The target is a bacterial cytokinin riboside 5'-monophosphate phosphoribohydrolase.

Target sequence: MAELKSLCVFCGSKSGDDGQFGETARALGEALAKNGTELVYGGGEKGLMGITASAARDAGGEVYGVIPRFLTEIEGILEDIHHEVVETMHERKMLMFDRSDAICALPGGIGTLEEIVELLSWRRLNLHRKPLILCNVEGYWHPFVTLLQHMVDRGFADPELMTDIVEVDGVEGVIPAATDRLLRHRV

Starting nanobody, numbered sequentially along its chain: EVQLVESGGGLVQPGGSLRLSCAASGFTVGDVDMSWVRQAPGKGLEWIGEILSDGKTNYNPSLKSLVTISRDNSKNTLYLQMNSLRAEDTATYYCTALINDRPGVPVLKYYWGQGTTVTVSS

Folding the sequences together gives this model.
């Protein structure tokens, strides 16, 4: 039994402008399956979402998708995995969060950013201690990290904000960082 | 630049003991929390334990009586002492560090080495 039982992945419904994003998504899906870790994701079949989930499924991993009814046409529904169809974005995020031991962000757009920001906000309010891993493929998330530091520098966030998220350079660091952070005695 | 290099792996007989080393560069071992993890062939990653910057240690309950984590600040090196080794301890062992406040990396960044392989076999 893997110590990291489930990982929520937030990522884009598009693939971006560089094949490295898709390759990272595929490799993460495969790594989760091989580690025996369930993938919890947004349920869509497009972009990095679809690449990650298809790779995990095709490698024999457990995949759990959560998609709002109103997004099923836009994001599609990936076949041959467990699905939960919900009615609101809030329900989607709550189910994905509650089911998961840890969270990883791959590259994505405004929806991915919104999901990350909400979980950071919850962590700052002491509503959870789940690891939040930022997979910084090609430096994609550096502008976001810079924005967080700016909030701290201008006195709108405590310095501890910068320790609420853990950066890894690529896919090979995601499972180790999530596992280690989940099991450490002090966060 | 931060680097972690594990060494000391190899073939050992059941019941034996082995000490693994993790040579660190780019940061001071005593200033950060560090840990050991391992992965047996075909298995998921397993957390072994940690040593905090203040020197306190915590261990995976299933391994607590079998392992000891220590460090030598003068050599900037982390150690994992393993005793009473069994076939199920065959794995690749990695040391890890979670570092903040370093220049150019404003959030916590996770580092791990390439690992050292321990084989427990008759």

Every structure and outcome here comes from computational prediction of the binding interface, and none is measured.

For binding to the target, is the candidate with tyrosine in place of Ser35, in the nanobody's CDR1, an upgrade or a downgrade? A large predicted downgrade from the template, meaning the best design so far. Serine hydrogen-bonds to target Asp180, whereas the tyrosine candidate has no reliable binding pose. The ring may be too bulky for this site.

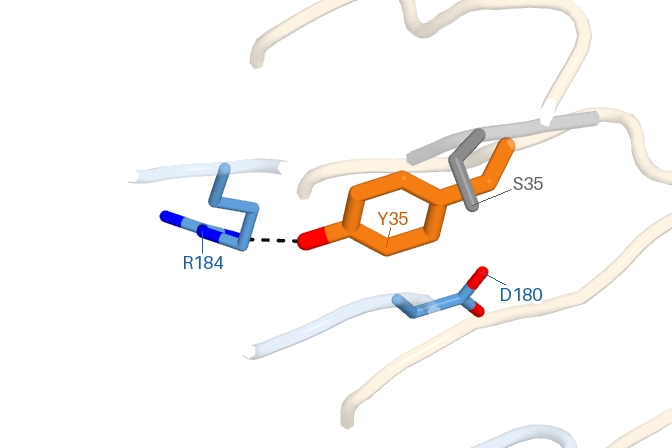
Tyrosine in place of Ser35 near target Asp180 and Arg184, with the old side chain gray, the new one orange and target residues blue. Throughout, dashed lines are the polar contacts of just the one model drawn; the text counts only contacts that most of the models share.

Which bin fits glutamine in place of Ser35: stronger binder, weaker binder or no change? Much weaker binder, by prediction, and again the complex cannot be modelled with confidence. Glutamine can form hydrogen bonds but is longer than serine, which suggests that the contact with target Asp180 calls for a small side chain.

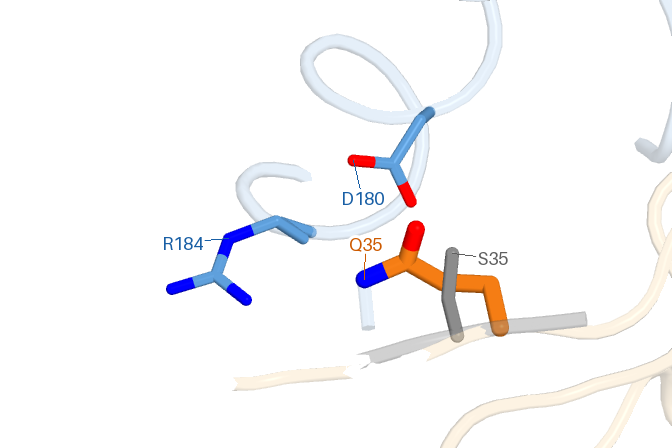
Glutamine in place of Ser35, beside target Asp180 and Arg184.

Is serine in place of Asn58, in CDR2, harmful or helpful to the complex? Harmful, in the model. Asparagine rests against target His185, while the shorter serine keeps no steady contact. Binder Leu45 gains packing with target Ile175, and binder Glu50 a salt bridge to target Arg184, but these apparently do not compensate.

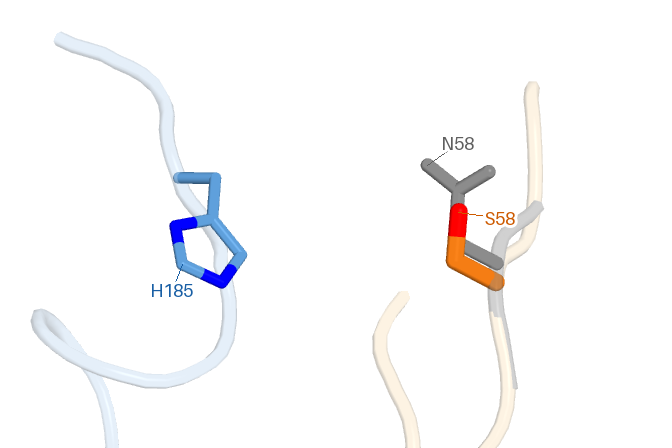
Serine in place of Asn58, with target His185.

Is the candidate with asparagine in place of Asp54 in CDR2 and leucine in place of Tyr110 in CDR3 a poorer binder than the template? Yes, it is predicted to be poorer. Position 54 has no lasting contact either way. Leu110 still touches target Pro176 and Ala177, but loses tyrosine's backbone hydrogen bond with target Glu167 and its packing against Asp180. Binder Trp47 also lets go of that aspartate. Position 110 is the likelier cause, though neither mutation is tested alone.

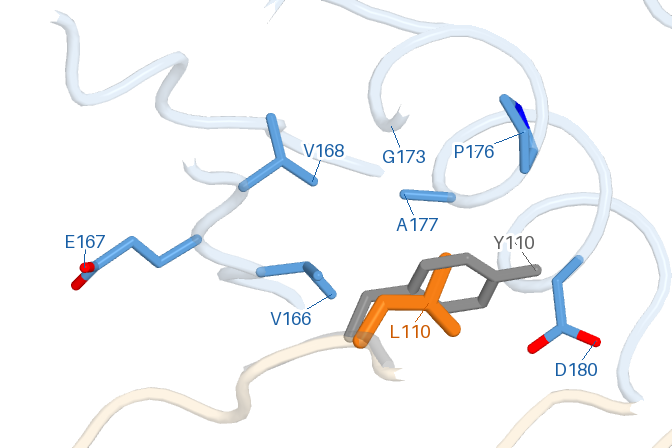
Leucine in place of Tyr110, among target residues including Glu167, Pro176, Ala177 and Asp180.

Does tyrosine in place of Leu52, in CDR2, compromise binding relative to the template? Yes, it compromises predicted binding. Leucine only grazes target Arg186, and tyrosine only grazes target His185. Binder Glu50 even gains a salt bridge to target Arg184, so the contacts do not explain the decline.

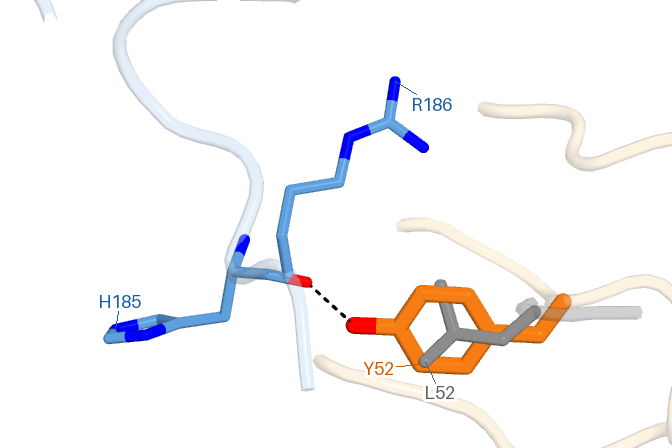
Tyrosine in place of Leu52, near target His185 and Arg186.

Is the candidate with glutamine in place of Asp33 in CDR1 and lysine in place of Tyr110 an upgrade or a downgrade? A steep computed downgrade, with no trustworthy pose. Asp33 lies at the fringe of target Arg184 and Arg186, and Tyr110 covers target Pro176 and Ala177. Removing a negative charge near arginines could hurt, as could putting a positive one on a nonpolar patch.

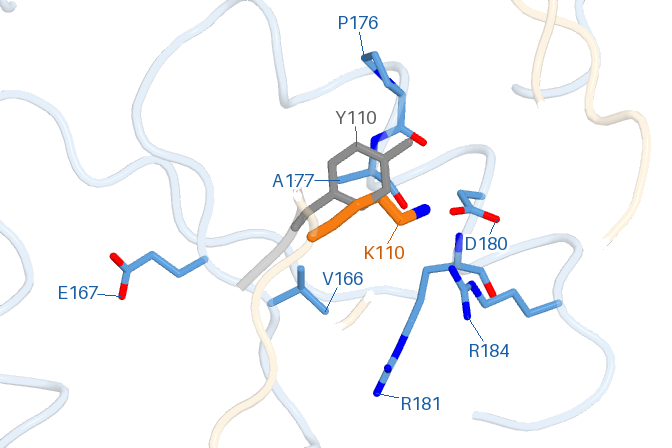
Lysine in place of Tyr110, laid onto the earlier pose near target Glu167, Pro176, Ala177 and Asp180.

Where does tyrosine in place of Pro103, in CDR3, belong: stronger binder, weaker binder or no change? Stronger binder, as modelled. Neither residue steadily touches the target. Elsewhere, binder Lys109 gains packing against target Glu167, while binder Pro106 loses it with target Gln149 and Met162. Removing a rigid proline may let the loop settle differently, but the contacts offer no clear explanation. Tyr103 joins the template.

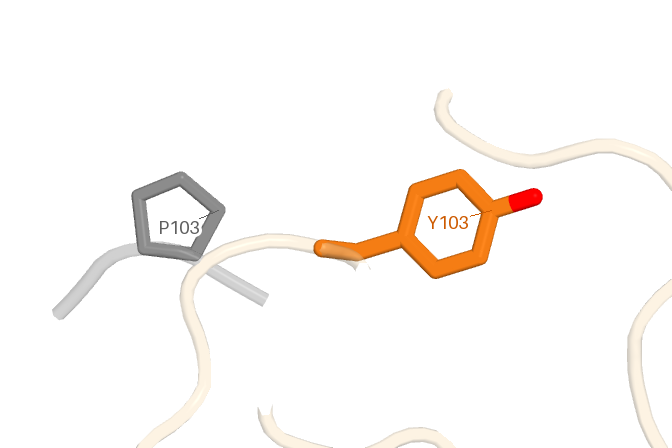
Tyrosine in place of Pro103, with the old binder laid onto the new pose and no target residue close enough to draw.

Are proline in place of Asp54 and aspartate in place of Leu98, in CDR3, together harmful or helpful? Very harmful, by prediction. Leu98 lies against target Val166 and Arg184. Aspartate forms salt bridges with target Arg181 and Arg184 but gives up the valine, and binder Trp47 and Asn60 lose their hydrogen bonds to target Glu3. Pro54 loses a glancing contact with target Arg186 and might strain CDR2. Either mutation could be responsible.

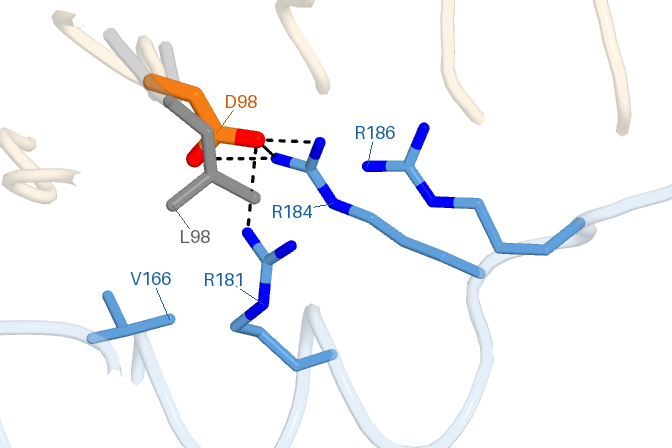
Aspartate in place of Leu98, with target Val166, Arg181, Arg184 and Arg186.

Is the candidate with isoleucine in place of Asp33 and aspartate in place of Asn58 a poorer binder than the template? Yes, far poorer in the prediction, which finds no dependable pose. In this template Asp33 makes a salt bridge with target Arg186 and a backbone hydrogen bond to target Arg184, while Asn58 meets target His185. Isoleucine cannot keep the salt bridge, though the new charge at 58 may also matter.

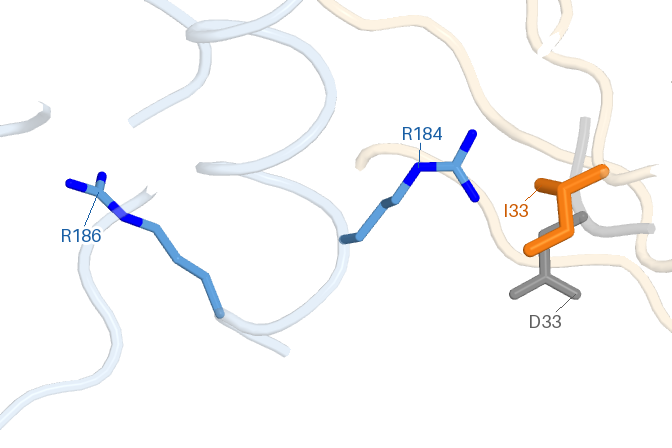
Isoleucine in place of Asp33, beside target Arg184 and Arg186.

Does glutamate in place of Leu98 compromise binding? No, its predicted binding about matches that of the template, which stays unchanged. Longer than aspartate, glutamate keeps the contact with target Val166 while forming salt bridges to Arg181 and Arg184. Binder Asp33, however, loses its bonds to target Arg184 and Arg186, which may cancel the gain.

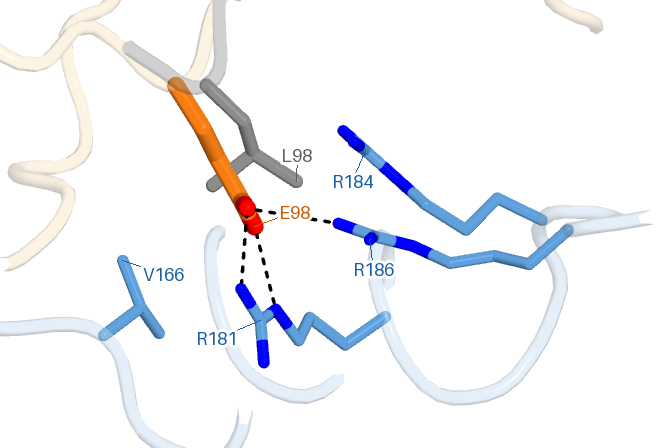
Glutamate in place of Leu98, with target Val166, Arg181, Arg184 and Arg186.

For binding to the target, is phenylalanine in place of Tyr110 an upgrade or a downgrade? A predicted upgrade. It keeps the backbone hydrogen bond with target Glu167 and the packing against Pro176, Ala177 and Asp180, giving up tyrosine's hydrogen bond to the Pro176 backbone. Binder Glu50 gains a salt bridge to target Arg184, while binder Ser35 and Thr96 each lose a hydrogen bond. The ring seems to be what this largely nonpolar patch needs, with the hydroxyl dispensable. Phe110 is carried forward.

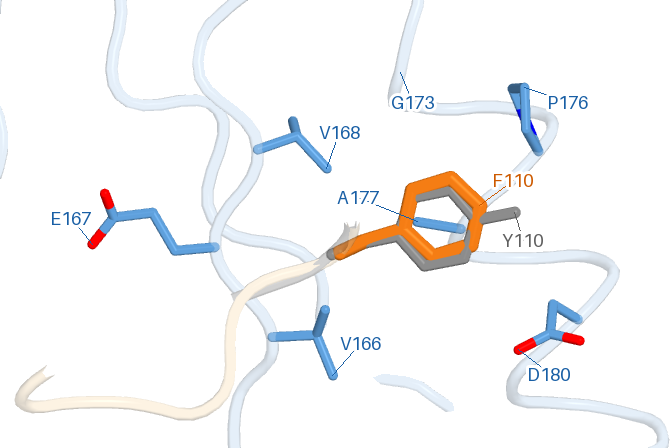
Phenylalanine in place of Tyr110, among target residues including Glu167, Pro176, Ala177 and Asp180.

Which bin takes tyrosine in place of Asp33 plus serine in place of Asn58: stronger binder, weaker binder or no change? Much weaker binder, as computed, with no credible pose. In the template, Asp33 brushes target Arg184 and Asn58 leans on target His185. Ser58 alone does less damage in the starting design, so the bulky tyrosine probably adds to the loss.

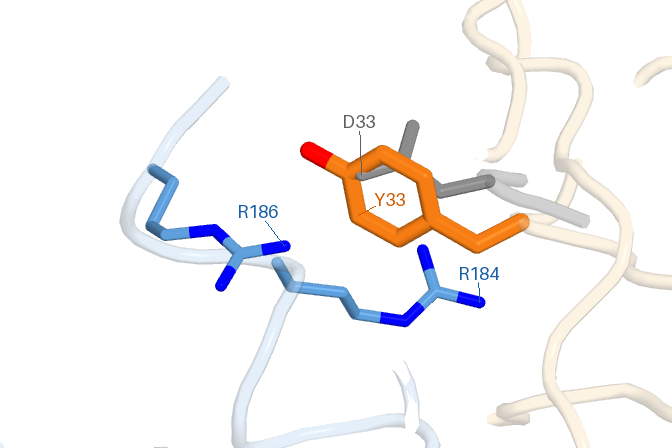
Tyrosine in place of Asp33, near target Arg184 and Arg186.

Are glutamate in place of Leu98 and threonine in place of Val105, both in CDR3, harmful or helpful? Neither; the pair is roughly neutral in the model and is not kept. Glu98 again bridges to target Arg181 and Arg184, but sits near the like charge of Asp180. Thr105 hydrogen-bonds to target Glu167, where valine has no steady contact. These gains may be offset as binder Val107, Leu108 and Phe110 each lose some packing.

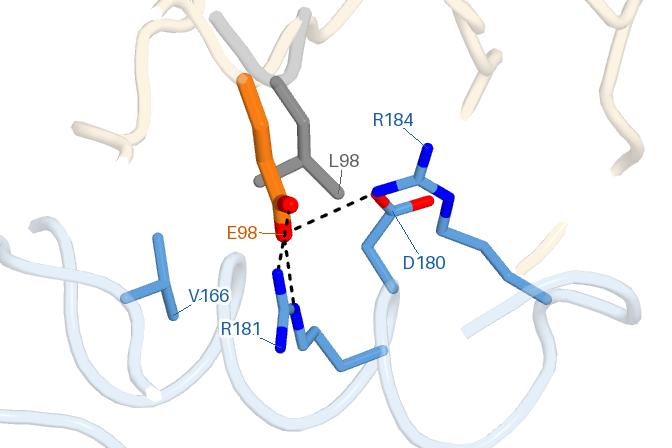
Glutamate in place of Leu98, with target Val166, Asp180, Arg181 and Arg184.

Is the candidate with histidine in place of Leu98 and tyrosine in place of Val107, also in CDR3, a poorer binder than the template? Yes, it is expected to be far poorer. His98 keeps leucine's partners and adds hydrogen bonds to target Asp180 and Arg184. Tyr107 keeps target Val145 and Glu167, hydrogen-bonds to the latter and reaches Met162. Although binder Phe110 slips off target Asp180, the contacts do not explain so large a drop; crowding by the new rings is one possibility.

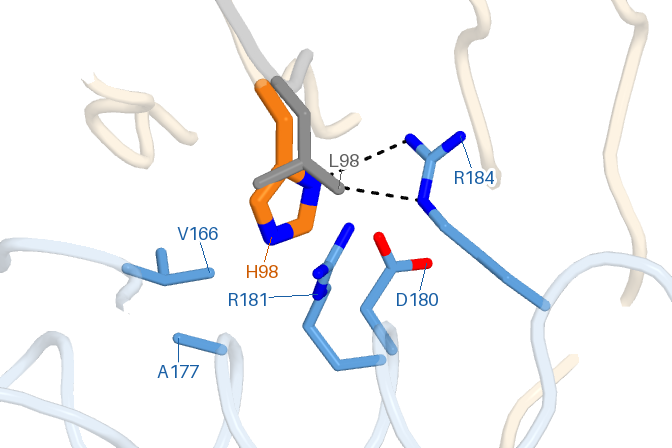
Histidine in place of Leu98, with target Val166, Ala177, Asp180, Arg181 and Arg184.

Does threonine in place of Val105, on its own, compromise binding? No, modelled binding is about equal, and the template keeps valine. Neither side chain holds a contact with the target, so the threonine's hydrogen bond to target Glu167, seen alongside binder Glu98, appears to depend on context.

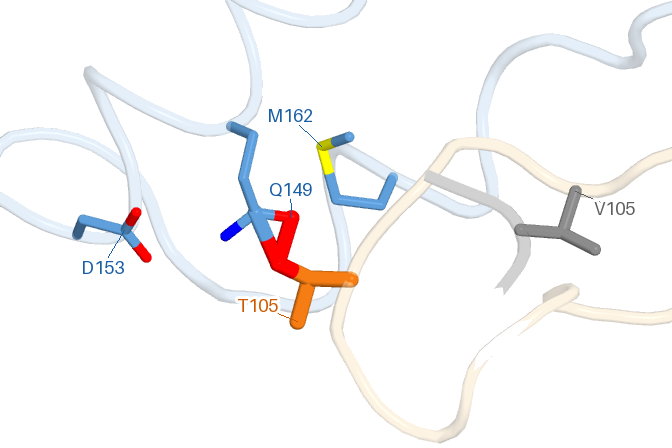
Threonine in place of Val105, with the old binder laid onto the new pose near target Gln149, Asp153 and Met162.

Is the candidate with glutamate in place of Leu98 and leucine in place of Pro106, in CDR3, an upgrade or a downgrade? An upgrade in predicted binding. Proline only skims target Gln149 and Met162, whereas Leu106 makes a backbone hydrogen bond to Gln149 and nestles against target Pro159 and Met162. Glu98 pairs with target Arg181 and Arg184, and binder Arg102 gains a hydrogen bond to target His142. Since Glu98 is neutral in earlier candidates, Leu106 plausibly makes the difference, but it is never tested alone. Both mutations enter the template.

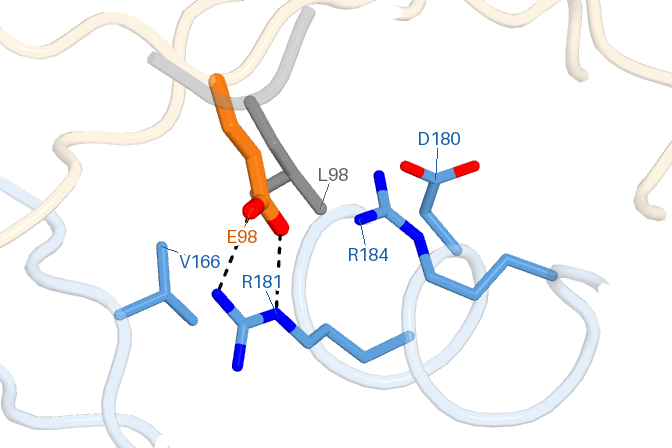
Glutamate in place of Leu98, beside target Val166, Asp180, Arg181 and Arg184.

Where do arginines in place of both Lys109 and Phe110, in CDR3, belong: stronger binder, weaker binder or no change? Much weaker binder, by prediction, and no convincing pose emerges. Lys109 forms a salt bridge with target Asp169, which arginine could in principle preserve. Phe110 covers target Val168, Pro176 and Ala177, so a charge on that nonpolar surface is the likelier problem, though the mutations are not separated.

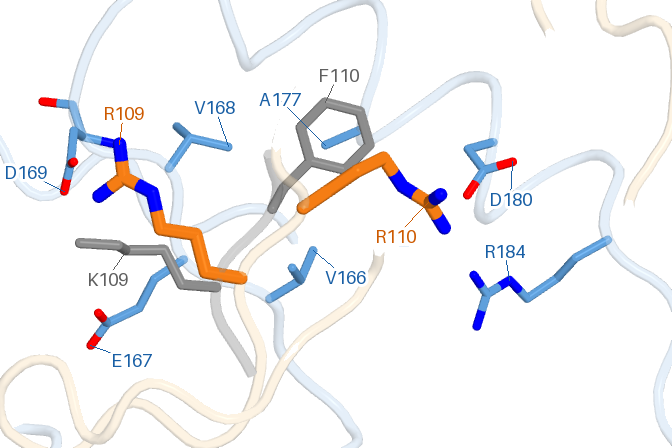
Arginines in place of Lys109 and Phe110, laid onto the earlier pose near target Glu167, Val168, Asp169 and Ala177.

Are leucines in place of both Lys56 and Asn58, in CDR2, harmful or helpful? Neither; the computed effect is roughly neutral, and the template stands. Position 56 has no steady target contact with either residue. Leu58 rests against target His185 as asparagine does, suggesting that reach matters more than polarity there.

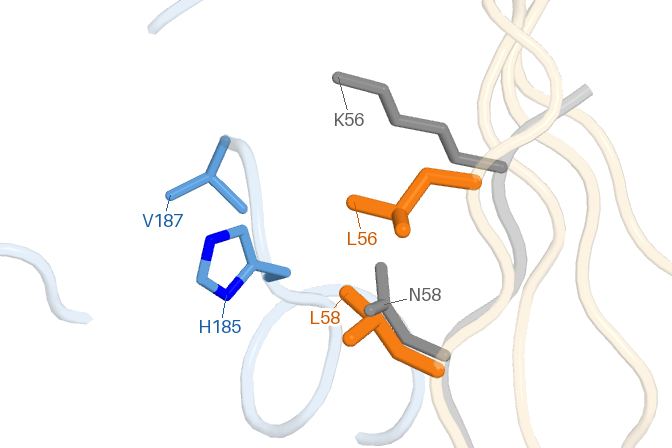
Leucines in place of Lys56 and Asn58, with target His185 and Val187.

The best design overall carries glutamate in place of Leu98, tyrosine in place of Pro103, leucine in place of Pro106 and phenylalanine in place of Tyr110, all in CDR3. It is predicted to bind far better than the starting nanobody, and its interface is modelled with confidence.

Final sequence: EVQLVESGGGLVQPGGSLRLSCAASGFTVGDVDMSWVRQAPGKGLEWIGEILSDGKTNYNPSLKSLVTISRDNSKNTLYLQMNSLRAEDTATYYCTAEINDRYGVLVLKFYWGQGTTVTVSS

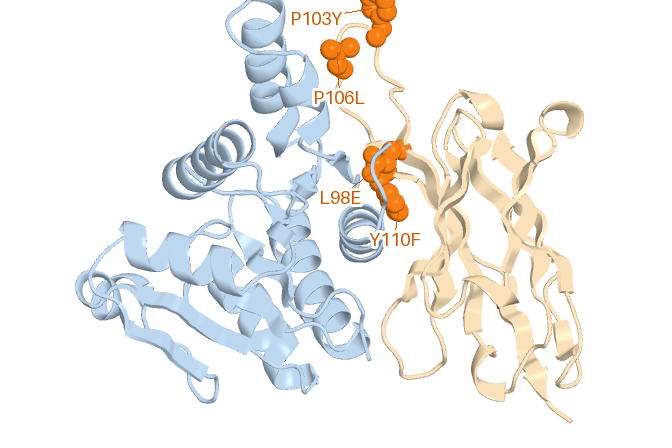
The whole final complex, with the target pale blue, the binder pale orange and the side chains that differ from the start as orange spheres.

The predictions favor a binder whose CDR3 pairs its backbone with target Glu167 through positions 108 and 110. Position 110 does best with a plain aromatic ring over target Val168, Pro176 and Ala177, next to a lysine at 109 for target Asp169. Medium-sized nonpolar side chains suit positions 106 and 107, facing target Met162 and Val145 respectively, and tyrosine is preferred to proline at 103 despite making no steady contact. Position 98 accepts leucine or glutamate, both of which reach target Val166.

Outside CDR3, the predictions favor a small serine at 35 for target Asp180 and a side chain at 58 long enough to meet target His185. The binder's framework residues Leu45, Trp47 and Trp112 pack against the target's helical surface around Pro176 and Asp180, while its Glu50 and Asn60 supply hydrogen bonds, though none of these is varied.

The predictions disfavor larger residues at 35, serine at 58 and tyrosine at 52. On the less direct evidence of paired mutations, they also disfavor replacing Asp33, putting leucine or a positive charge at 110, and adding rings at both 98 and 107. Extra salt bridges and hydrogen bonds do not by themselves ensure better predicted binding to this target.